# Fitting a nanobody to an Alba-like domain

How can one binder satisfy exposed hydrocarbon, polar amides and a run of negative charges at once? This mostly helical site on the DNA/RNA-binding protein Alba-like domain-containing protein from Streptophytina presents all three. Nonpolar groups gain from being covered, while polar groups need partners for the hydrogen bonds they give up with water. All structures and binding effects here are computed predictions, not measurements.

Target sequence: MEGITEGVNNLNIMDSSPSNNNNKKNRIQVSNTKKPLFFYVNLAKRYMQQYNEVELSALGMAIATVVTIAEILKNNGLAVEKKIMTSTIDMREESGGRPVQKAKIEILLAKSEKFDELMAAAAAEDALENEEQS

Starting nanobody: QVQLQESGGGLVQAGGSLRLSCVASGRTFSNYISVWFRQAPGKERKFVAAILNGVTEYAESVKGRFTISRDNAKNTVHLQMNSLKPEDTAVYYCHSEYLFSDRDYWGKGTQVTVSS

A model of the two together, with the target as the first chain:
């Protein structure tokens, strides 16, 4: 069945307890349709910077994209894997055809030990370049 | 100061091929996402292809026809464009995004015109 349903159906904002809401701010549902791979890499970096962790999820063919995002972040020293979950779900194609079973992955990434150092060093370089350009 | 310079654009008949190059001066590309964008007249700039650490990504409209590659020794990114169509006509821009900050750089663009 549908792996992510909460966009339109968000409960009222009155309940601000994030632990009980499905629409977590540090979660990214990766799709293989509309956004480039590197859009998600940058978004994941932003979420790790803001929330220390980012949860990536994907269904079917988008699983390869999620794995690639995670590997890019780990190989460049920005993230470590905290948890990987796999499952299958049943879902119906948009055309109303037979239900199909799709694989699902969820990956929790956290800042690496070097994350803050790398980002601070880059920010310092950016400040120096801006001063030289002015 | 990093500067990006594209080359290889021009006029080509439909079905033909062109190879674009983007050379960076001043710095290596080791921690930069290299991206090609294109902009047709009166339209928004659109993503074409990207590469980082050997991982590539393509817009659906160019998959199977275009190939992005990177030569780190020459500090150069290439876009091999095959089976060109009139709808590929645009100014092609090289773009580099740093992984560890908001630092980015744009080239001046190179014109590609595909005639029918």

Numbering runs sequentially along each chain rather than by an antibody scheme. Target residues are always identified as such, and all others belong to the nanobody. Each step modifies the current lead, the best design so far.

## CDR1, CDR2 and their CDR3 partners

Problem 1. Leu52 in CDR2 rests against target Phe38. Does Leu52 to Phe improve binding?

Solution. No, it makes predicted binding worse, and the starting design stays. The ring reaches target Phe38, Ile72 and Asn76, and framework Phe47 meets target Pro36. However, Asn53, Val55 and Arg103 lose their respective contacts with target Asn76, Thr68 and Glu125. These losses may outweigh the added packing.

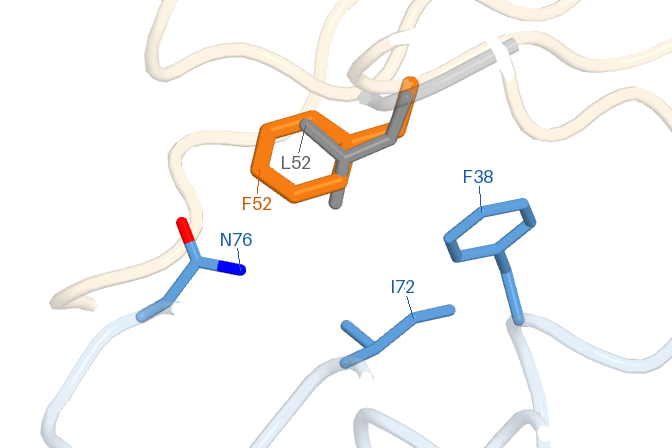
Leu52 to Phe beside target Phe38, Ile72 and Asn76, with the old side chain gray, the new one orange and target residues blue. Each close-up shows one of several predicted models, with close polar atoms joined by dashes; the text goes by what most predictions agree on, which may be fewer bonds.

Problem 2. Ile33 in CDR1 touches target Phe38, and Tyr98 in CDR3 touches target Ala122. With Ile33 to Leu and Tyr98 to Gln, would you call the result a stronger or weaker binder?

Solution. Far weaker, by prediction, so neither is kept. The model cannot place this variant reliably. Altered branching at 33 or the missing ring at 98 could spoil the fit, but their effects cannot be separated.

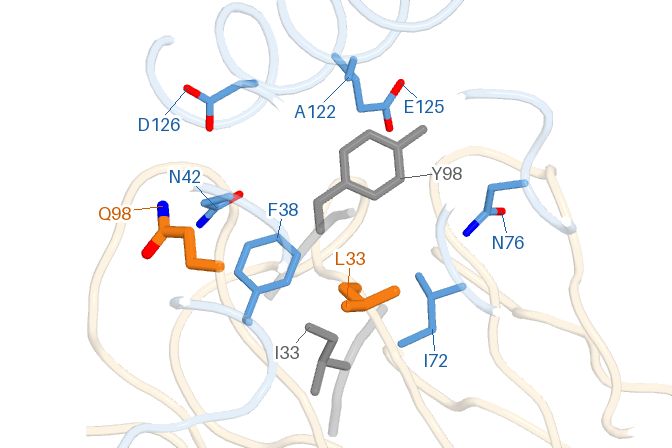
Ile33 to Leu and Tyr98 to Gln, with target residues including Phe38 and Ala122.

Problem 3. Glu57 in CDR2 lies against target Pro36 and Leu37, hydrogen bonding to the latter's backbone. In CDR3, Phe100 contacts target Leu78 and Leu118, and Tyr105 hydrogen bonds to target Glu129. Do Glu57 to Gly, Phe100 to Ile and Tyr105 to Trp together favour binding or disfavour it?

Solution. They disfavour it in the model and are dropped. The nanobody docks differently: Gly57 grazes target Phe39, Ile100 meets target Asn23 and Arg27, and Trp105 has no lasting partner. Removing several anchors together probably undermines the original arrangement.

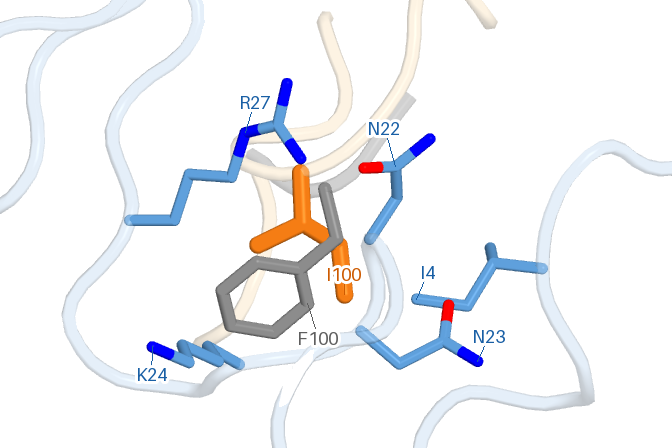
Phe100 to Ile near target Asn23 and Arg27, with the old binder laid onto the new pose.

Problem 4. Ala50 in CDR2 sets its methyl group against target Phe38. After Ala50 to Val, how well does the nanobody bind?

Solution. It is expected to bind far less well, so alanine stays. Val50 still touches target Phe38 and Val35 joins it, but Leu52 leaves that ring for target Ile72, and Arg103 loses its salt bridge to target Glu125. The branched side chain may crowd an already filled space.

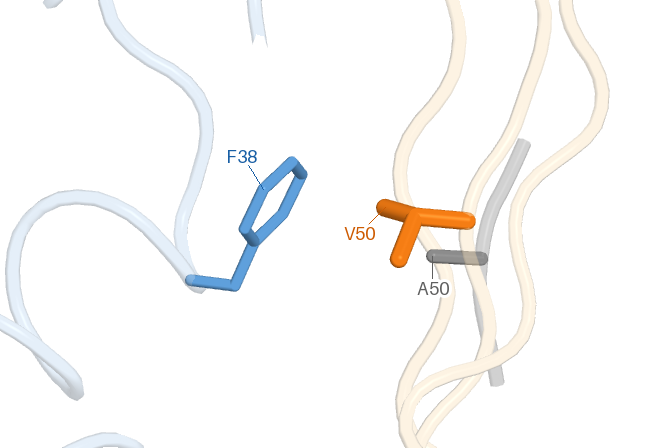
Ala50 to Val beside target Phe38.

## CDR3 and the contacts of position 57

Problem 5. Leu99 in CDR3 touches target Asn76, and its backbone hydrogen bonds to target Lys45. State whether Leu99 to Ile is favourable or unfavourable for binding.

Solution. Unfavourable, as computed, and it is discarded. Ile99 keeps both contacts. Gln1 gains a hydrogen bond to target Gln133, while Val55 leaves target Thr68. These contacts do not clearly explain the decline.

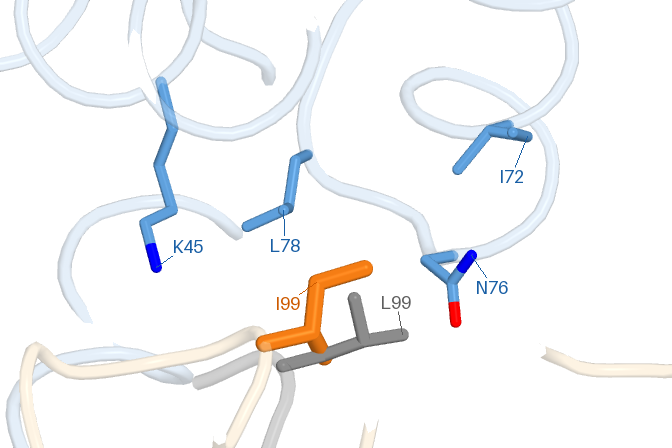
Leu99 to Ile among target Lys45, Ile72, Asn76 and Leu78.

Problem 6. Glu57 holds the target's Pro36 and Leu37 through packing and a bond to the backbone. Does Glu57 to Phe improve binding?

Solution. No, predicted binding becomes far worse, and glutamate stays. No dependable arrangement of the complex emerges. A carboxylate can accept a hydrogen bond from a backbone amide, whereas a phenyl ring offers no comparable acceptor, which plausibly accounts for the loss.

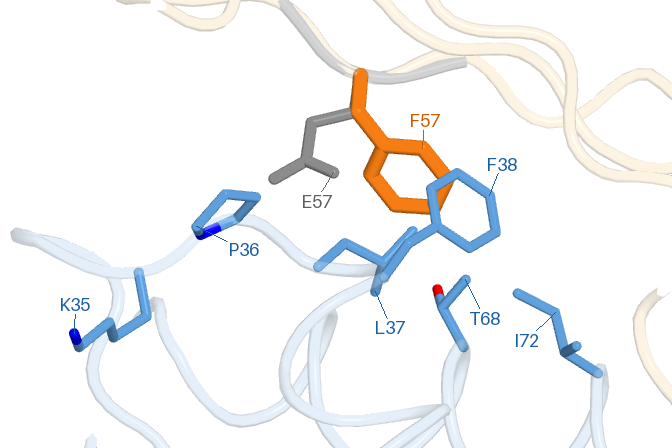
Glu57 to Phe near target Pro36, Leu37 and Phe38, with the variant laid onto the earlier design's pose.

Problem 7. Ile51 in CDR2 only brushes target Phe38, and Ser101 in CDR3 lightly touches target Ala122 and Asp126. Would Ile51 to Leu with Ser101 to Thr give a stronger or weaker binder?

Solution. A far weaker one is predicted, and the pair is dropped. Its position on the target is uncertain, and the slight original contacts do not explain so large an effect. Either replacement might disturb the shape of its loop.

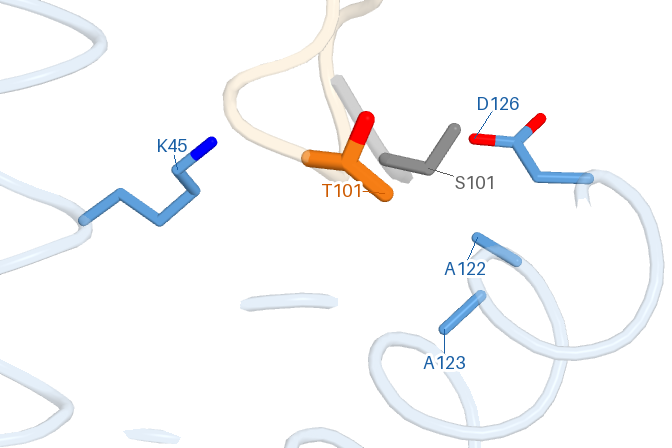
Ser101 to Thr near target Lys45, Ala122, Ala123 and Asp126.

Problem 8. Leu99 contacts target Lys45 and Asn76, while Phe100 lies against target Leu78 and Leu118. Do Leu99 to Phe and Phe100 to Tyr favour binding or disfavour it?

Solution. They favour predicted binding, and this variant becomes the current lead. In a shifted pose, Phe99 keeps its backbone bond to target Lys45 and lies against target Val41, Lys45, Ile72, Asn76 and Leu78. Tyr100 retains both leucine contacts and adds a hydrogen bond to the backbone of target Asn76. Elsewhere, Phe47 meets target Pro36 and Val55 leaves target Thr68. Broader nonpolar burial and the new bond could both help, so neither replacement earns sole credit.

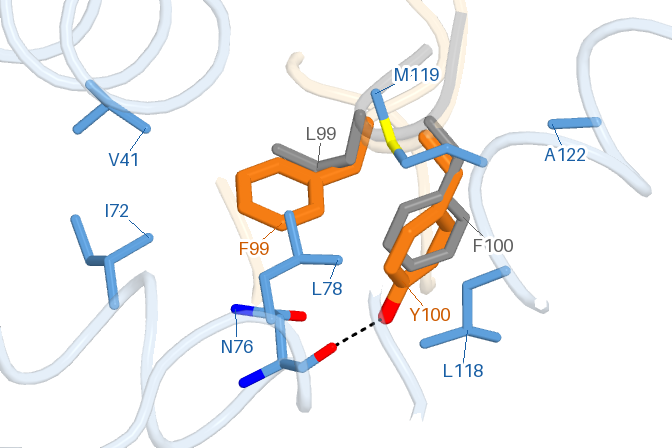
Leu99 to Phe and Phe100 to Tyr, with target residues including Val41, Ile72, Asn76, Leu78 and Leu118.

Problem 9. Phe99 now covers the patch around target Val41, Ile72 and Leu78. After Phe99 to His, how well does the nanobody bind?

Solution. Less well, the model suggests, so phenylalanine remains. The nanobody adopts a different pose, where His99 forms a backbone-to-backbone hydrogen bond with target Gln29 and also bonds to target Tyr47. The smaller, more polar imidazole probably suits the original hydrophobic patch poorly.

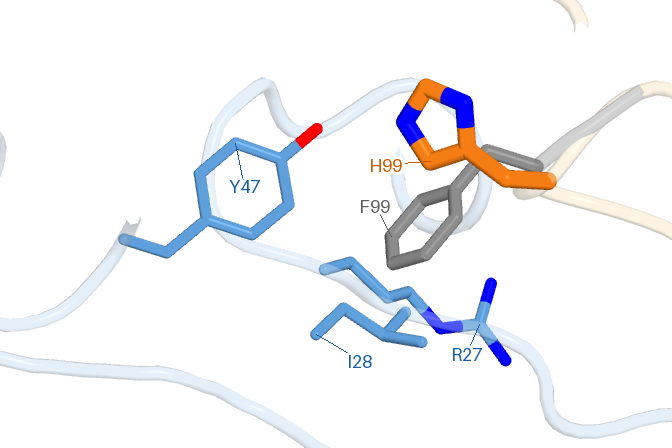
Phe99 to His near target Arg27, Ile28 and Tyr47, with the old binder laid onto the new pose.

Problem 10. Glu57 still touches target Pro36 and Leu37 and bonds to the latter's backbone. State whether Glu57 to Met is favourable or unfavourable.

Solution. Strongly unfavourable for modelled binding, and it is not kept. The prediction settles on no trustworthy pose. Methionine is flexible and roughly as long as glutamate, so this result, alongside phenylalanine's, points to the carboxylate as the likely requirement.

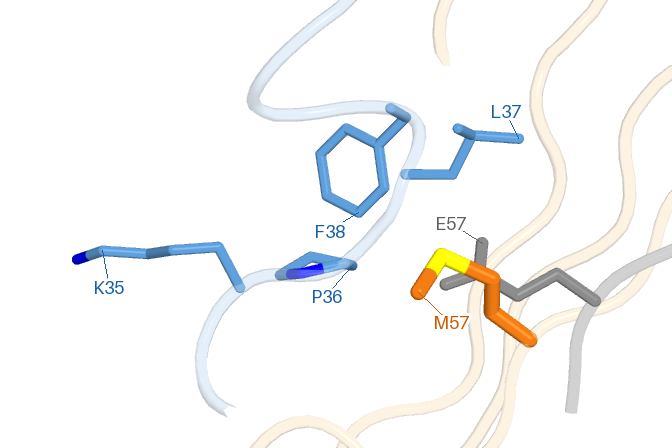
Glu57 to Met beside target Lys35, Pro36, Leu37 and Phe38.

Problem 11. Tyr100 contacts target Leu78 and Leu118 and bonds to the backbone of target Asn76. Does Tyr100 to Trp improve binding?

Solution. No, computed binding is far worse, and tyrosine stays. The variant cannot be positioned with confidence. Indole may be too wide here, and it cannot put a hydrogen bond donor where tyrosine puts its hydroxyl.

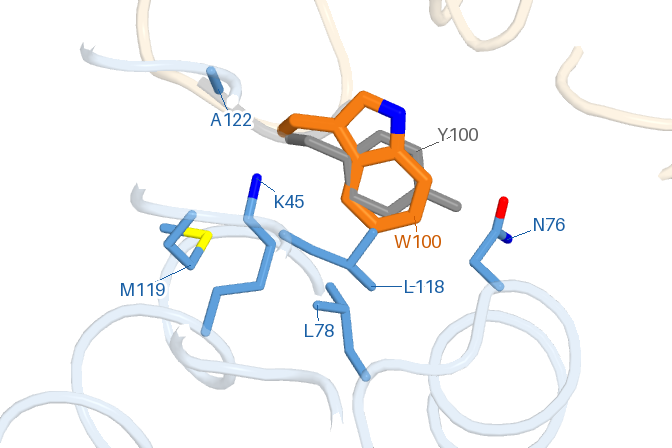
Tyr100 to Trp, with target residues including Asn76, Leu78 and Leu118.

Problem 12. In the current lead, Ser101 hydrogen bonds to target Asp126. Would Ser101 to Ile make a stronger or weaker binder?

Solution. Weaker, by prediction, so serine is retained. The pose shifts, and Ile101 presses against target Ala122, Ala123 and Asp126. The hydrogen bond disappears, as does a salt bridge from Arg103 to target Glu129. Hydrocarbon contact seems a poor exchange for polar partners on this acidic stretch.

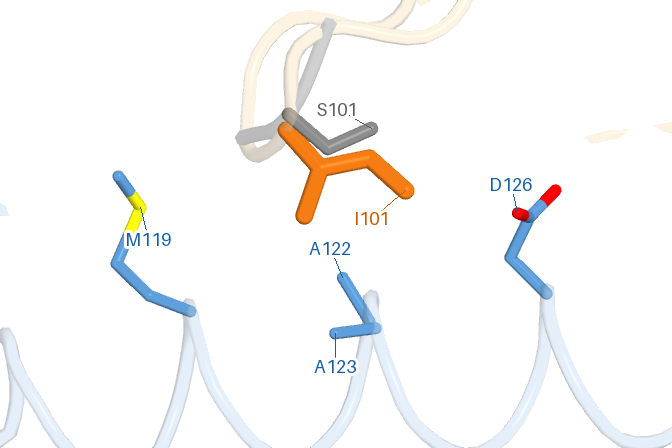
Ser101 to Ile near target Ala122, Ala123 and Asp126, with the old binder laid onto the new pose.

## The loops around target Asn76

Problem 13. Leu52 still rests against target Phe38. Does Leu52 to Ile favour binding or disfavour it?

Solution. It disfavours modelled binding and is dropped. As the pose shifts, Ile52 moves to target Leu37 and Ile72, while Val35 and Phe47 meet target Phe38. Arg27 gains a salt bridge to target Asp126, but Ser101 loses its bond to that residue and Arg103 parts from target Glu129. Branching nearer the backbone may reseat the nanobody enough to disturb CDR3.

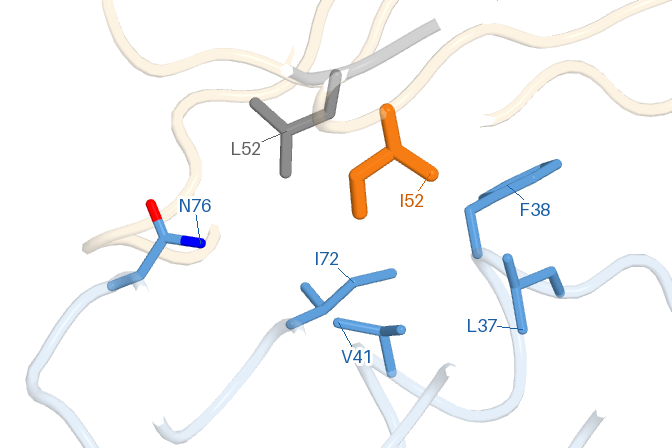
Leu52 to Ile, with target residues including Leu37, Phe38 and Ile72.

Problem 14. Consider Leu52, still against target Phe38, in the current lead carrying Phe99 and Tyr100. After Leu52 to Phe, how well does this nanobody bind?

Solution. Better than before, the model predicts, and it becomes the current lead. Phe52 reaches target Phe38, Ile72 and Asn76 as in step 1, but now the pose shifts without sacrificing contacts elsewhere. The altered CDR3 probably seats the nanobody in a way that accommodates the ring. A replacement's value can thus reverse with its background.

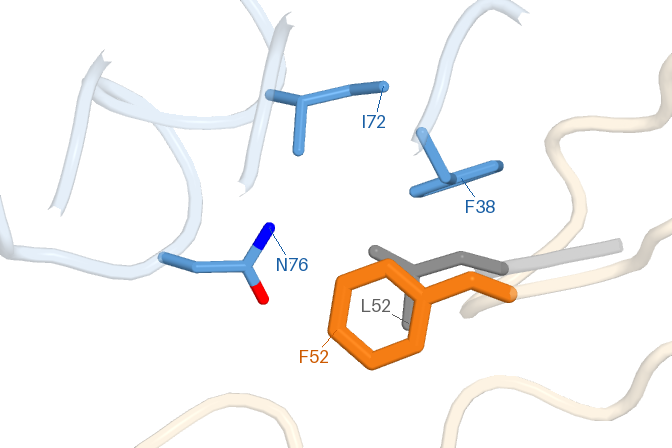
Leu52 to Phe beside target Phe38, Ile72 and Asn76.

Problem 15. Tyr100 retains its contacts with target Leu78 and Leu118 and its bond to the backbone of target Asn76. State whether Tyr100 to Leu is favourable or unfavourable.

Solution. Very unfavourable for predicted binding, so tyrosine remains. In a shifted pose, Leu100 touches target Leu78, Leu118, Met119 and Ala122, but the hydrogen bond is gone and Tyr98 leaves target Ala122. Extra nonpolar neighbours apparently cannot substitute for a flat ring tipped with a hydroxyl.

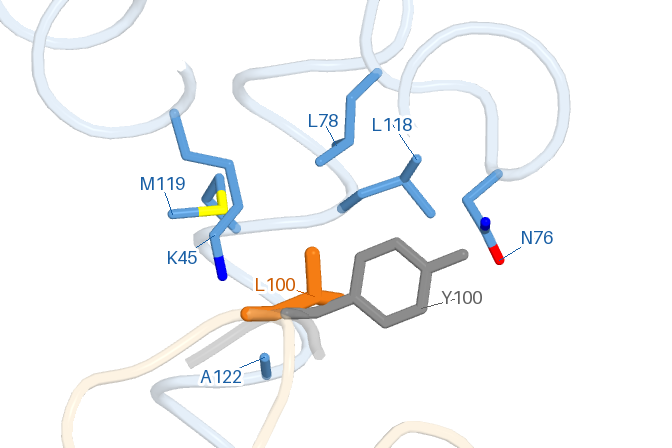
Tyr100 to Leu, with target residues including Asn76, Leu78, Leu118, Met119 and Ala122.

Problem 16. Asn53 in CDR2 hydrogen bonds to target Asn76, while neighbouring Gly54 and CDR3's Asp104 have no persistent target contact. Do Asn53 to Gln, Gly54 to Ser and Asp104 to Glu improve binding?

Solution. Yes, predicted binding improves, and all three are kept. Gln53 preserves the bond, while Ser54 and Glu104 still lack steady target partners. Arg27 gains a salt bridge to target Glu129, and Val55 returns to target Thr68. The benefit may come indirectly from loop adjustments, and cannot be assigned to one replacement.

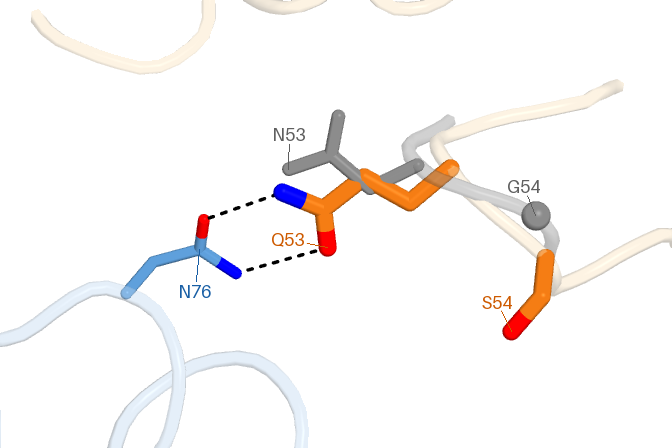
Asn53 to Gln and Gly54 to Ser near target Asn76.

## The whole interface

The design from step 16 is the best overall, with a confidently modelled interface and far better predicted binding than the start. It carries Leu52 to Phe, Asn53 to Gln, Gly54 to Ser, Leu99 to Phe, Phe100 to Tyr and Asp104 to Glu.

Final nanobody: QVQLQESGGGLVQAGGSLRLSCVASGRTFSNYISVWFRQAPGKERKFVAAIFQSVTEYAESVKGRFTISRDNAKNTVHLQMNSLKPEDTAVYYCHSEYFYSDREYWGKGTQVTVSS

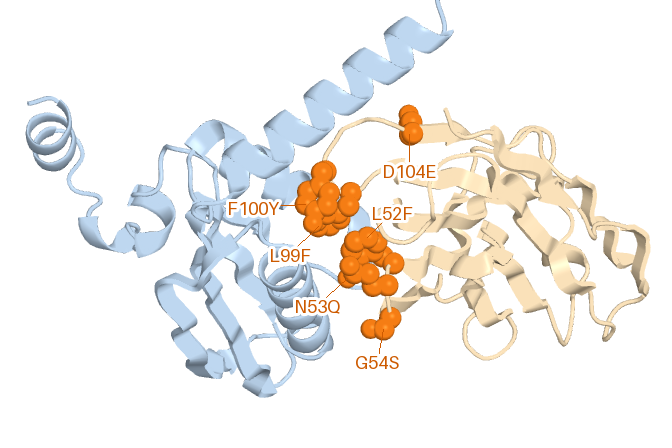
The final complex, with the target pale blue, the binder pale orange and side chains that differ from the start as orange spheres.

The predictions favour an aromatic centre. Phe99 covers target Val41, Ile72 and Leu78, while Tyr100 combines packing against target Leu78 and Leu118 with a bond to the backbone of target Asn76. With that pair present, phenylalanine is preferred at 52, where it joins Ile33 against target Phe38. Position 50 appears best left small.

Around this centre, they favour matched polar partners: Glu57 for the backbone of target Leu37, an amide at 53 for target Asn76, and a small hydroxyl side chain at 101 for target Asp126. In the final model, Glu97 also bonds to target Asn42, and Arg27, Arg103 and Tyr105 engage the target's acidic Glu125, Asp126 and Glu129, though no step isolates their contributions.

The predictions argue against hydrophobic replacements at 57 or 101, histidine at 99, tryptophan or leucine at 100, and branching next to the backbone at 50, 52 or 99. Added packing tends to be favoured when the surrounding hydrogen bonds and salt bridges survive it.